# Fitting an antibody Fv to a Sinorhizobium helix-turn-helix protein

This site mixes charged helical surfaces with nonpolar side chains and a proline-rich loop whose backbone offers hydrogen-bonding groups. A binder has to cover the greasy parts without stranding polar groups away from water. The target is an HTH psq-type domain-containing protein from Sinorhizobium.

Target sequence: MPMPNDVAEIASMIRRLEETGMSRKAIAEGANVGASAITRIMLGDAKSPSFRVVNSIKRFYGETFPNADPPQQRFAPGCAPRAGR

Starting Fv: VH: EVQLVQSGAEVKKPGASVKVSCKASGYSFTSYILHWVRQAPGQGLEWIGGIVIKIGNKVYRRKFQGRVTMTADTSTSTVYMELSSLRSEDTAVYYCARISRYLVFDVWGQGTLVTVSS VL: DVQVTQSPSSLSASVGDRVTITCRSSQSLLDFLGINLLSWYLHKPGKAPQLLIYEASNRASGVPDRFSGSGSGTDFTLTISSLQPEDFATYYCMQSGSGTFTFGQGTKVEIK

Predicted structure:
Amino acid sequence: MPMPNDVAEIASMIRRLEETGMSRKAIAEGANVGASAITRIMLGDAKSPSFRVVNSIKRFYGETFPNADPPQQRFAPGCAPRAGR
Amino acid sequence: EVQLVQSGAEVKKPGASVKVSCKASGYSFTSYILHWVRQAPGQGLEWIGGIVIKIGNKVYRRKFQGRVTMTADTSTSTVYMELSSLRSEDTAVYYCARISRYLVFDVWGQGTLVTVSS
Amino acid sequence: DVQVTQSPSSLSASVGDRVTITCRSSQSLLDFLGINLLSWYLHKPGKAPQLLIYEASNRASGVPDRFSGSGSGTDFTLTISSLQPEDFATYYCMQSGSGTFTFGQGTKVEIK
Repeated sequence: MPMPNDVAEIASMIRRLEETGMSRKAIAEGANVGASAITRIMLGDAKSPSFRVVNSIKRFYGETFPNADPPQQRFAPGCAPRAGR
Repeated sequence: EVQLVQSGAEVKKPGASVKVSCKASGYSFTSYILHWVRQAPGQGLEWIGGIVIKIGNKVYRRKFQGRVTMTADTSTSTVYMELSSLRSEDTAVYYCARISRYLVFDVWGQGTLVTVSS
Repeated sequence: DVQVTQSPSSLSASVGDRVTITCRSSQSLLDFLGINLLSWYLHKPGKAPQLLIYEASNRASGVPDRFSGSGSGTDFTLTISSLQPEDFATYYCMQSGSGTFTFGQGTKVEIK
């Protein structure tokens, strides 16, 4: 039960793509999926999206946000050195 | 080292335009999104808008629609923000900042002071 | 647009004090996965802002552990457990889940 379902994960990815200024039409085009599929996911009209739709959205999300590393910040002098690569 | 380096301070008259540059280094330029945030004297931080480098898609806060244009030059890893029809209330320090999939600004430029005065 | 409001607008504190700053959103900031899309920044005069906390409670890598974030939905808190001289700054919360990015008005922390 604690694991998010694939639909909620995909909906979160679509929302984050929208935060970059993309319309749902642009997201559908970039992911090469039907615009209606995006709309149904976001409205919560819960169906089991095909593996192709899910993977296409994940691919496009990964292309837009390829770096998954947690945010890093260099802090003020006298603090511990930054952790990082 | 990941860095965003901005162009120098500008002094402009009302009605003019200003174009601020933000040069990225130390990471894959097209793999991130760049946004702009400003702070007027005595005021808080204010988001302006941003550009998805890879596809050229842009988002502008409604208040700036029609006065702001953001562009990117991948050959120089540089983003530009142009603000037109300047007013005295546009006097501010303008920052570029990188946004991640976490929807936060994790790397910031040093800021560019734009002063609008007659 | 989603509004975020900080409290207090300013405070004075001594080195070693615990400082608490609150941020209230006009709408829930939970996303579809129950993640709060709220972040905290530190801003010193003449410097660029610095990210402290993302997703309400996660410290950005390299941020000292005296900074912690808490809260969910509409009510959020930044806590500095033992204020240091370098913590003199203005602190901002920011929401990022509504198609725009909205900063709070800021909280100025002054060191006595």

All structures and binding outcomes here are predicted, not measured. Binder residues are labelled heavy or light, and all others belong to the target. Numbering is sequential along each chain. Each candidate is built on, and compared with, the best design so far, called the parent sequence.

## 1. Light Y54L

Light Y54L is computed to be strongly unfavorable. In the parent sequence, light Tyr54, a framework residue, rests against target Pro71, whereas the candidate has no reliable bound pose. Aromatic rings stack well on proline, and leucine probably cannot replace that flat surface.

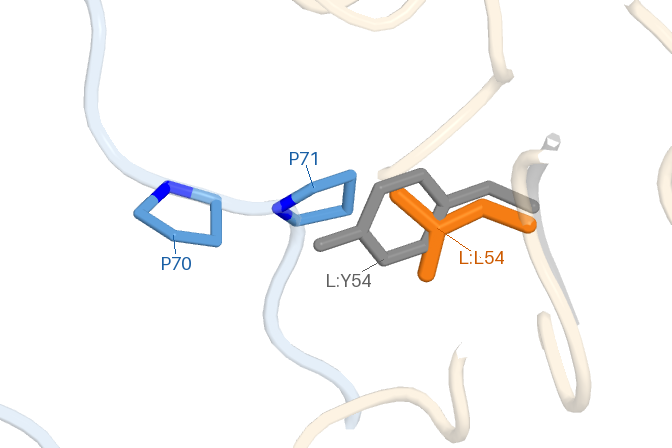
Light Y54L laid onto the parent pose near target Pro70 and Pro71, with the old side chain gray, the new one orange and target residues blue. Only one of the repeated predictions is pictured each time, with dashes for its possible hydrogen bonds; the text counts only contacts that most of the models share.

## 2. Heavy V59S/R101Y

With heavy V59S/R101Y, predicted affinity is much lower. Heavy Val59 in CDR-H2 originally touches target Gly21. Heavy Arg101 in CDR-H3 lies against Tyr61, Phe65 and Ala68, and hydrogen-bonds to Arg16 and the Phe65 backbone. The candidate cannot be placed confidently. Losing a nonpolar contact or forcing in a rigid ring could each be responsible.

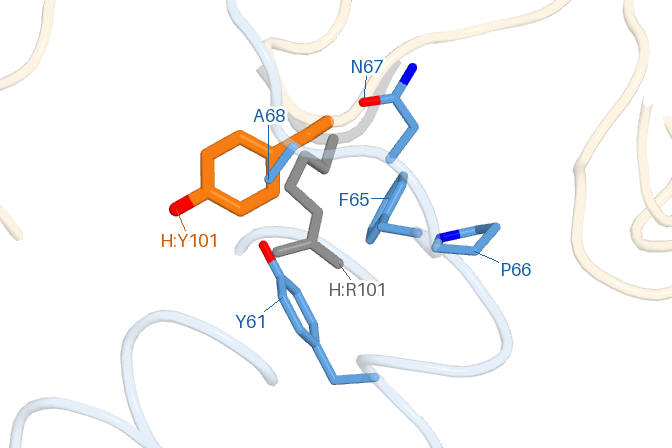
Heavy R101Y beside target Tyr61 and Phe65 through Ala68.

## 3. Light I35V/G97E

The pair light I35V/G97E is computed to be very unfavorable. Light Ile35 in CDR-L1 only grazes target Arg16, as light Gly97 in CDR-L3 does Arg15 and Glu19. Such marginal contacts do not explain why the candidate lacks a dependable pose. Glutamate might crowd the loop or repel Glu19, but its effect is not isolated.

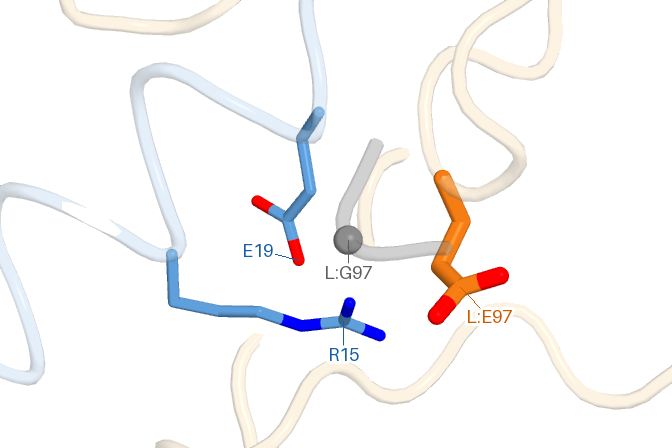
Light G97E near target Arg15 and Glu19.

## 4. Heavy Y102L/light F101Y

Predicted affinity is far lower for heavy Y102L/light F101Y. Heavy Tyr102 in CDR-H3 covers target Pro70 and Pro71 and hydrogen-bonds to the Ala68 backbone, while light Phe101 in CDR-L3 brushes Glu19. No convincing complex emerges after mutation. Removing a ring from the prolines is a plausible cause, although the added light-chain hydroxyl may contribute.

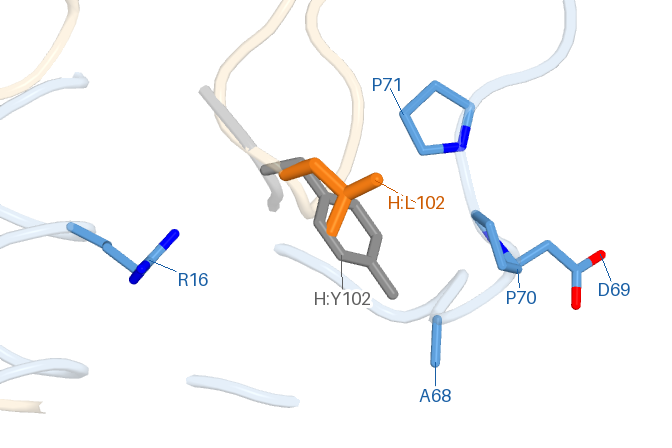
Heavy Y102L laid onto the parent pose, with target Arg16 and Ala68 through Pro71.

## 5. Heavy S28T/light F32I

Heavy S28T/light F32I is computed to be neutral, so the starting Fv remains the parent sequence. Heavy position 28 in CDR-H1 has no lasting contact in either form. Light Phe32 in CDR-L1 sits on target Ala8, Ala11 and Met42, while isoleucine only skims Ala11, Ser12 and Arg15. Its neighbors also lose contacts, perhaps offset by new CDR-H1 packing against Thr64 and Pro66.

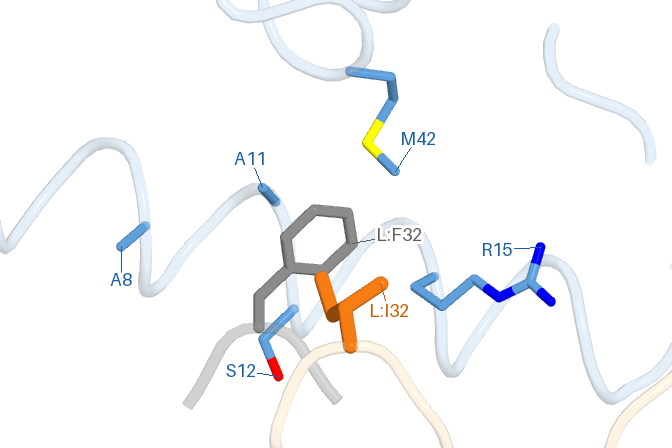
Light F32I with target Ala8, Ala11, Ser12, Arg15 and Met42.

## 6. Heavy V52F/light D31N

With heavy V52F/light D31N, predicted affinity is higher, and both mutations enter the parent sequence. Heavy Phe52 in CDR-H2 keeps valine's contacts with target Thr20 and Met22 and adds Gly21. Light Asp31 in CDR-L1 gives up its Ser12 hydrogen bond and Arg16 salt bridge, and asparagine instead hydrogen-bonds to Glu19.

CDR-H1 also gains hydrogen bonds to the backbone of Glu63 and Thr64, though some heavy-chain contacts elsewhere disappear. Broader nonpolar coverage and an amide donor facing a carboxylate are both plausible benefits, and neither can be credited alone.

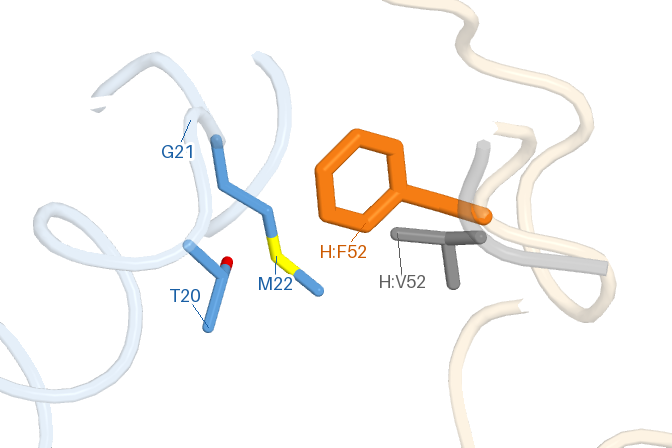
Heavy V52F beside target Thr20, Gly21 and Met22.

## 7. Heavy R101Q

Heavy R101Q leaves predicted affinity about the same and is not kept. Arginine hydrogen-bonds to the backbone of target Phe65 and Asn67. Glutamine bonds to Tyr61 instead, staying against Phe65 but releasing Arg16 and Ala68. The even trade suggests that positive charge is dispensable here.

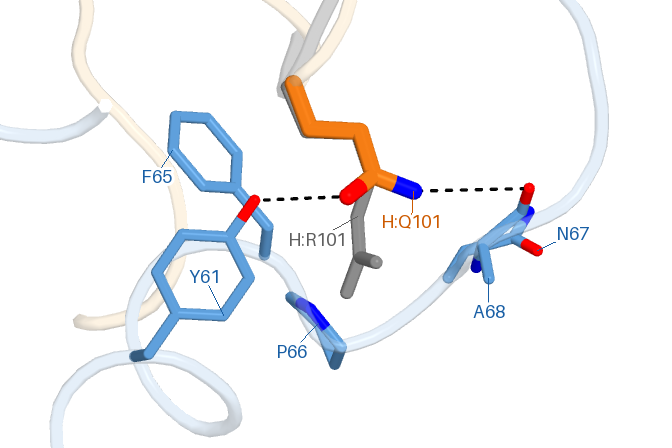
Heavy R101Q with target Tyr61 and Phe65 through Ala68.

## 8. Light G99N

Light G99N is computed to be highly unfavorable. Light Gly99 in CDR-L3 shares a main-chain hydrogen bond with target Glu19, and the asparagine candidate has no trustworthy pose. So close a backbone approach may leave no room for a side chain, or may need a conformation that glycine adopts more easily.

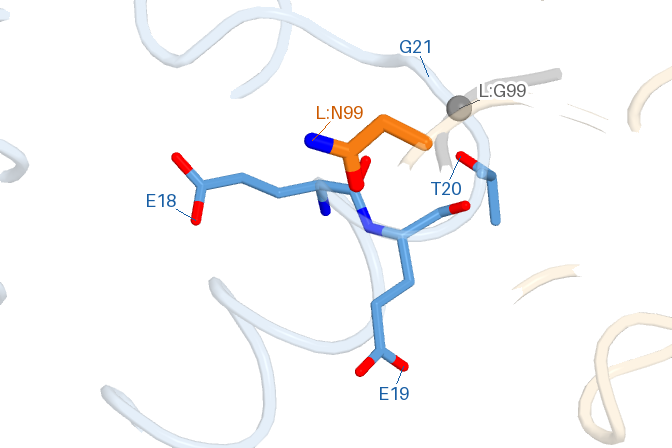
Light G99N beside target Glu18 through Gly21.

## 9. Heavy L103A

Heavy L103A is computed to be favorable and is carried forward. Both side chains at this CDR-H3 position touch target Glu19, so the contact differences lie elsewhere. Heavy Ile33 gains Met22, heavy Ile99 gains Thr20, and heavy His35 hydrogen-bonds to the Thr20 backbone, while some contacts with Arg16, Phe60 and Thr64 lapse. The smaller residue probably lets the heavy chain settle closer around Thr20.

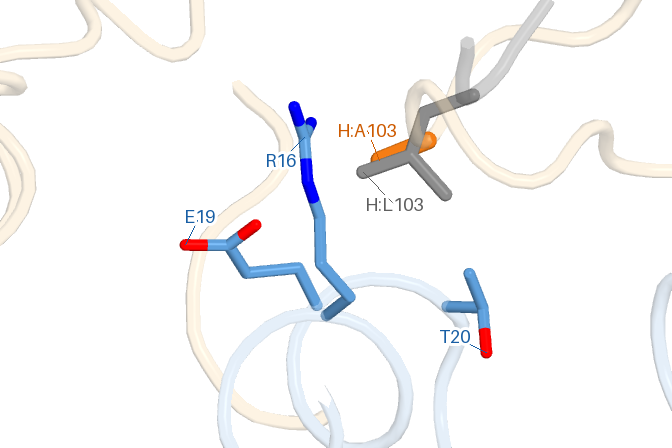
Heavy L103A near target Arg16, Glu19 and Thr20.

## 10. Heavy F52G/light F32N

Predicted affinity is essentially unchanged by heavy F52G/light F32N, and the parent sequence stands. Glycine abandons the contacts of heavy Phe52 with target Met22, Phe60 and Thr64. Light Asn32 just reaches Arg15, where phenylalanine covers Ala11, Arg15 and Met42. Light Leu33 picks up Arg15, but the contacts do not explain why removing both rings costs so little.

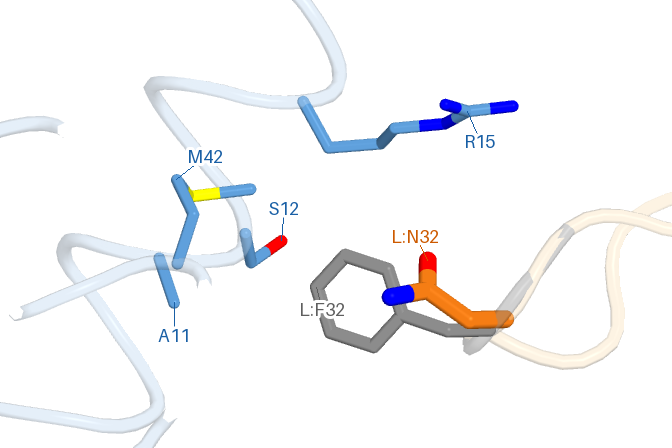
Light F32N with target Ala11, Ser12, Arg15 and Met42.

## 11. Heavy R101D

For heavy R101D, predicted affinity is lower. Aspartate retains packing with target Tyr61 and Phe65 and hydrogen-bonds to Tyr61, with a main-chain bond to Arg16. However, arginine's bonds to the Phe65 and Asn67 backbone vanish, as does the bond from heavy Tyr102 to Ala68. Since glutamine is tolerated, the likely problem is a short, negative side chain near backbone carbonyls.

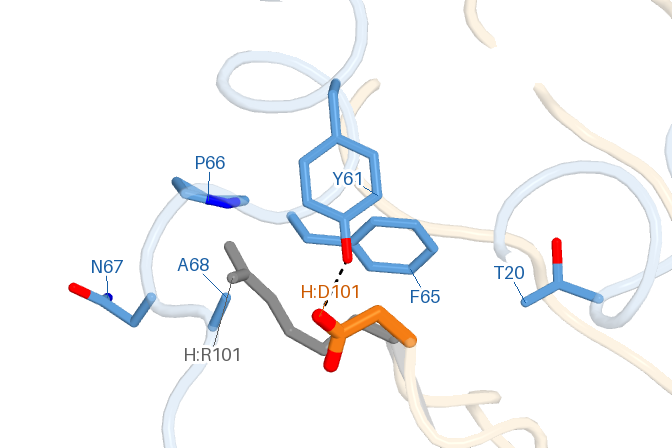
Heavy R101D with target Thr20, Tyr61 and Phe65 through Ala68.

## 12. Light L33D

Light L33D gives higher predicted affinity and joins the parent sequence. Leucine at this CDR-L1 position simply leans on target Ser12. Aspartate hydrogen-bonds to that serine and forms a salt bridge with Arg15. Matching this polar, positive helix face apparently outweighs the withdrawal of light Phe32 from Ala11 and Met42.

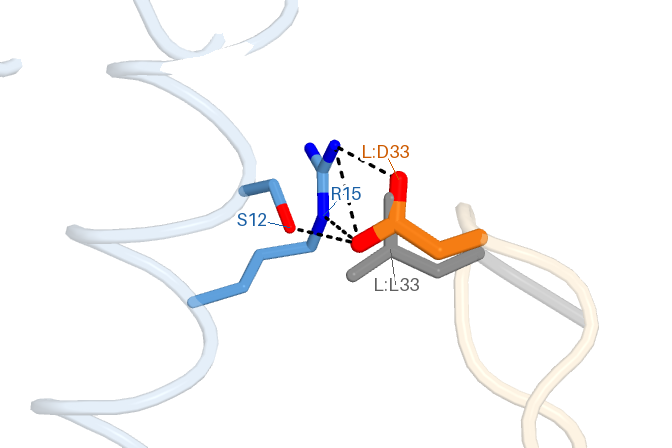
Light L33D beside target Ser12 and Arg15.

## 13. Light L37Y

Light L37Y is computed to be markedly unfavorable. Leucine and tyrosine both contact target Glu19 from CDR-L1, but the surrounding interactions shift. Light Asn31 engages Arg15, and light Asp33 loses its salt bridge to that arginine. The bulkier ring may rearrange the loop at the expense of the charge pair.

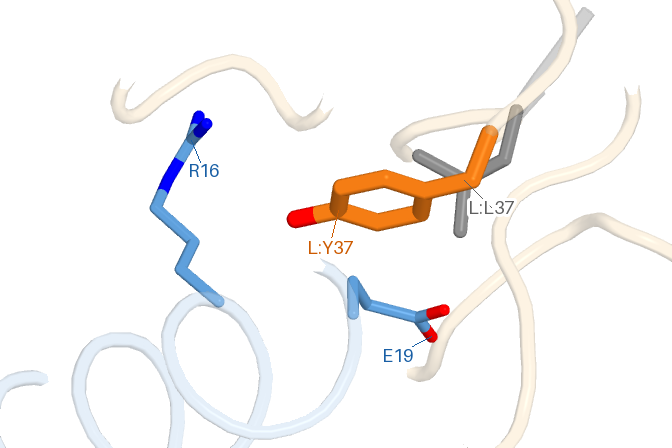
Light L37Y near target Arg16 and Glu19.

## 14. Heavy I99L

With heavy I99L, predicted affinity is much lower. Either isomer at this CDR-H3 position touches target Thr20. Yet heavy His35 loses its hydrogen bond to the Thr20 backbone, heavy Ile33 leaves Met22, and heavy Phe52 exchanges Phe60 for Thr20. Moving the side-chain branch seems to disturb a close fit around Thr20.

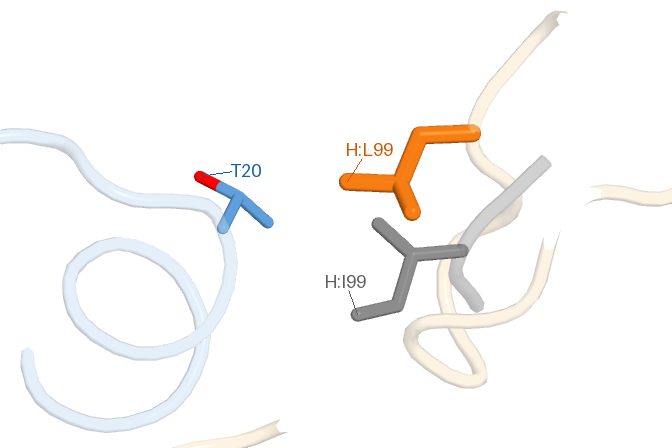
Heavy I99L beside target Thr20.

## 15. Heavy R101Q

On the current parent sequence, heavy R101Q is again computed to be neutral and is not adopted. Glutamine stays against target Phe65, drops Tyr61 and Ala68, and hydrogen-bonds to the backbone of Asn67 instead of Phe65. Heavy Tyr102 loses its Ala68 bond here too, so that loss alone is unlikely to explain the aspartate result.

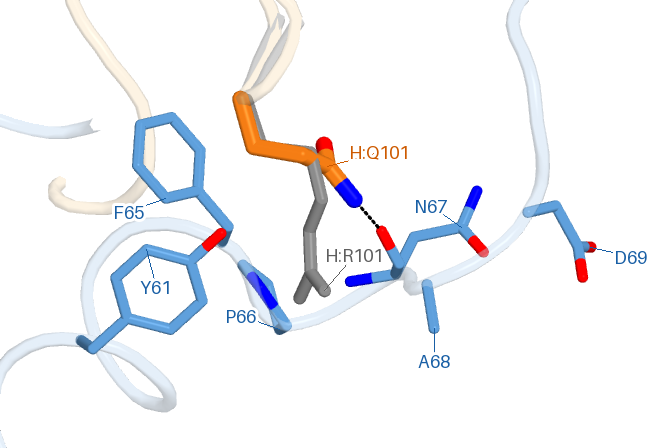
Heavy R101Q with target Tyr61 and Phe65 through Asp69.

## The resulting Fv

The best design carries heavy V52F/L103A and light D31N/L33D. Its predicted affinity is much higher than that of the starting Fv, and its interface is modelled with confidence.

Final Fv: VH: EVQLVQSGAEVKKPGASVKVSCKASGYSFTSYILHWVRQAPGQGLEWIGGIFIKIGNKVYRRKFQGRVTMTADTSTSTVYMELSSLRSEDTAVYYCARISRYAVFDVWGQGTLVTVSS VL: DVQVTQSPSSLSASVGDRVTITCRSSQSLLNFDGINLLSWYLHKPGKAPQLLIYEASNRASGVPDRFSGSGSGTDFTLTISSLQPEDFATYYCMQSGSGTFTFGQGTKVEIK

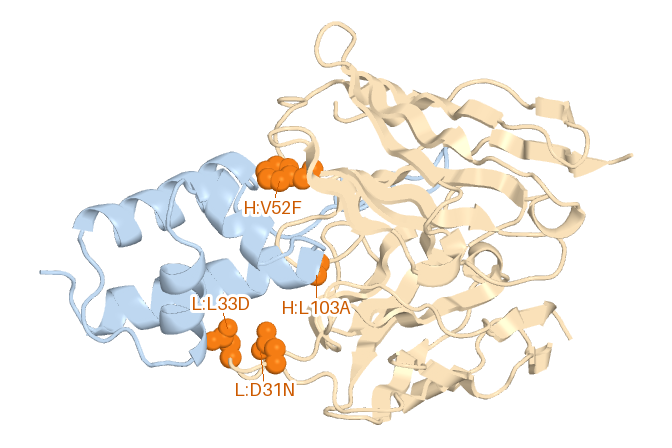
The final complex, with the target pale blue, the binder pale orange and side chains that differ from the start as orange spheres.

## What this target wants from a binder

Along the target's proline-rich loop, the predictions favor aromatic cover for Pro71, from light Tyr54 and, less certainly, heavy Tyr102. Next to Phe65, heavy position 101 suits a long hydrogen-bond donor such as arginine or glutamine.

Around target Glu19 and Thr20, they favor a compact, precise fit: alanine at heavy 103, isoleucine at heavy 99, glycine at light 99 and leucine at light 37. Facing Ser12 and Arg15, they prefer aspartate to leucine at light 33. Light Asn31 and heavy Phe52 are supported only as a pair, and the rings at heavy 52 and light 32 appear replaceable despite their contacts.

The predictions argue against extra bulk near Glu19, altered branching against Thr20, aspartate at heavy 101 and removal of aromatic rings from the prolines.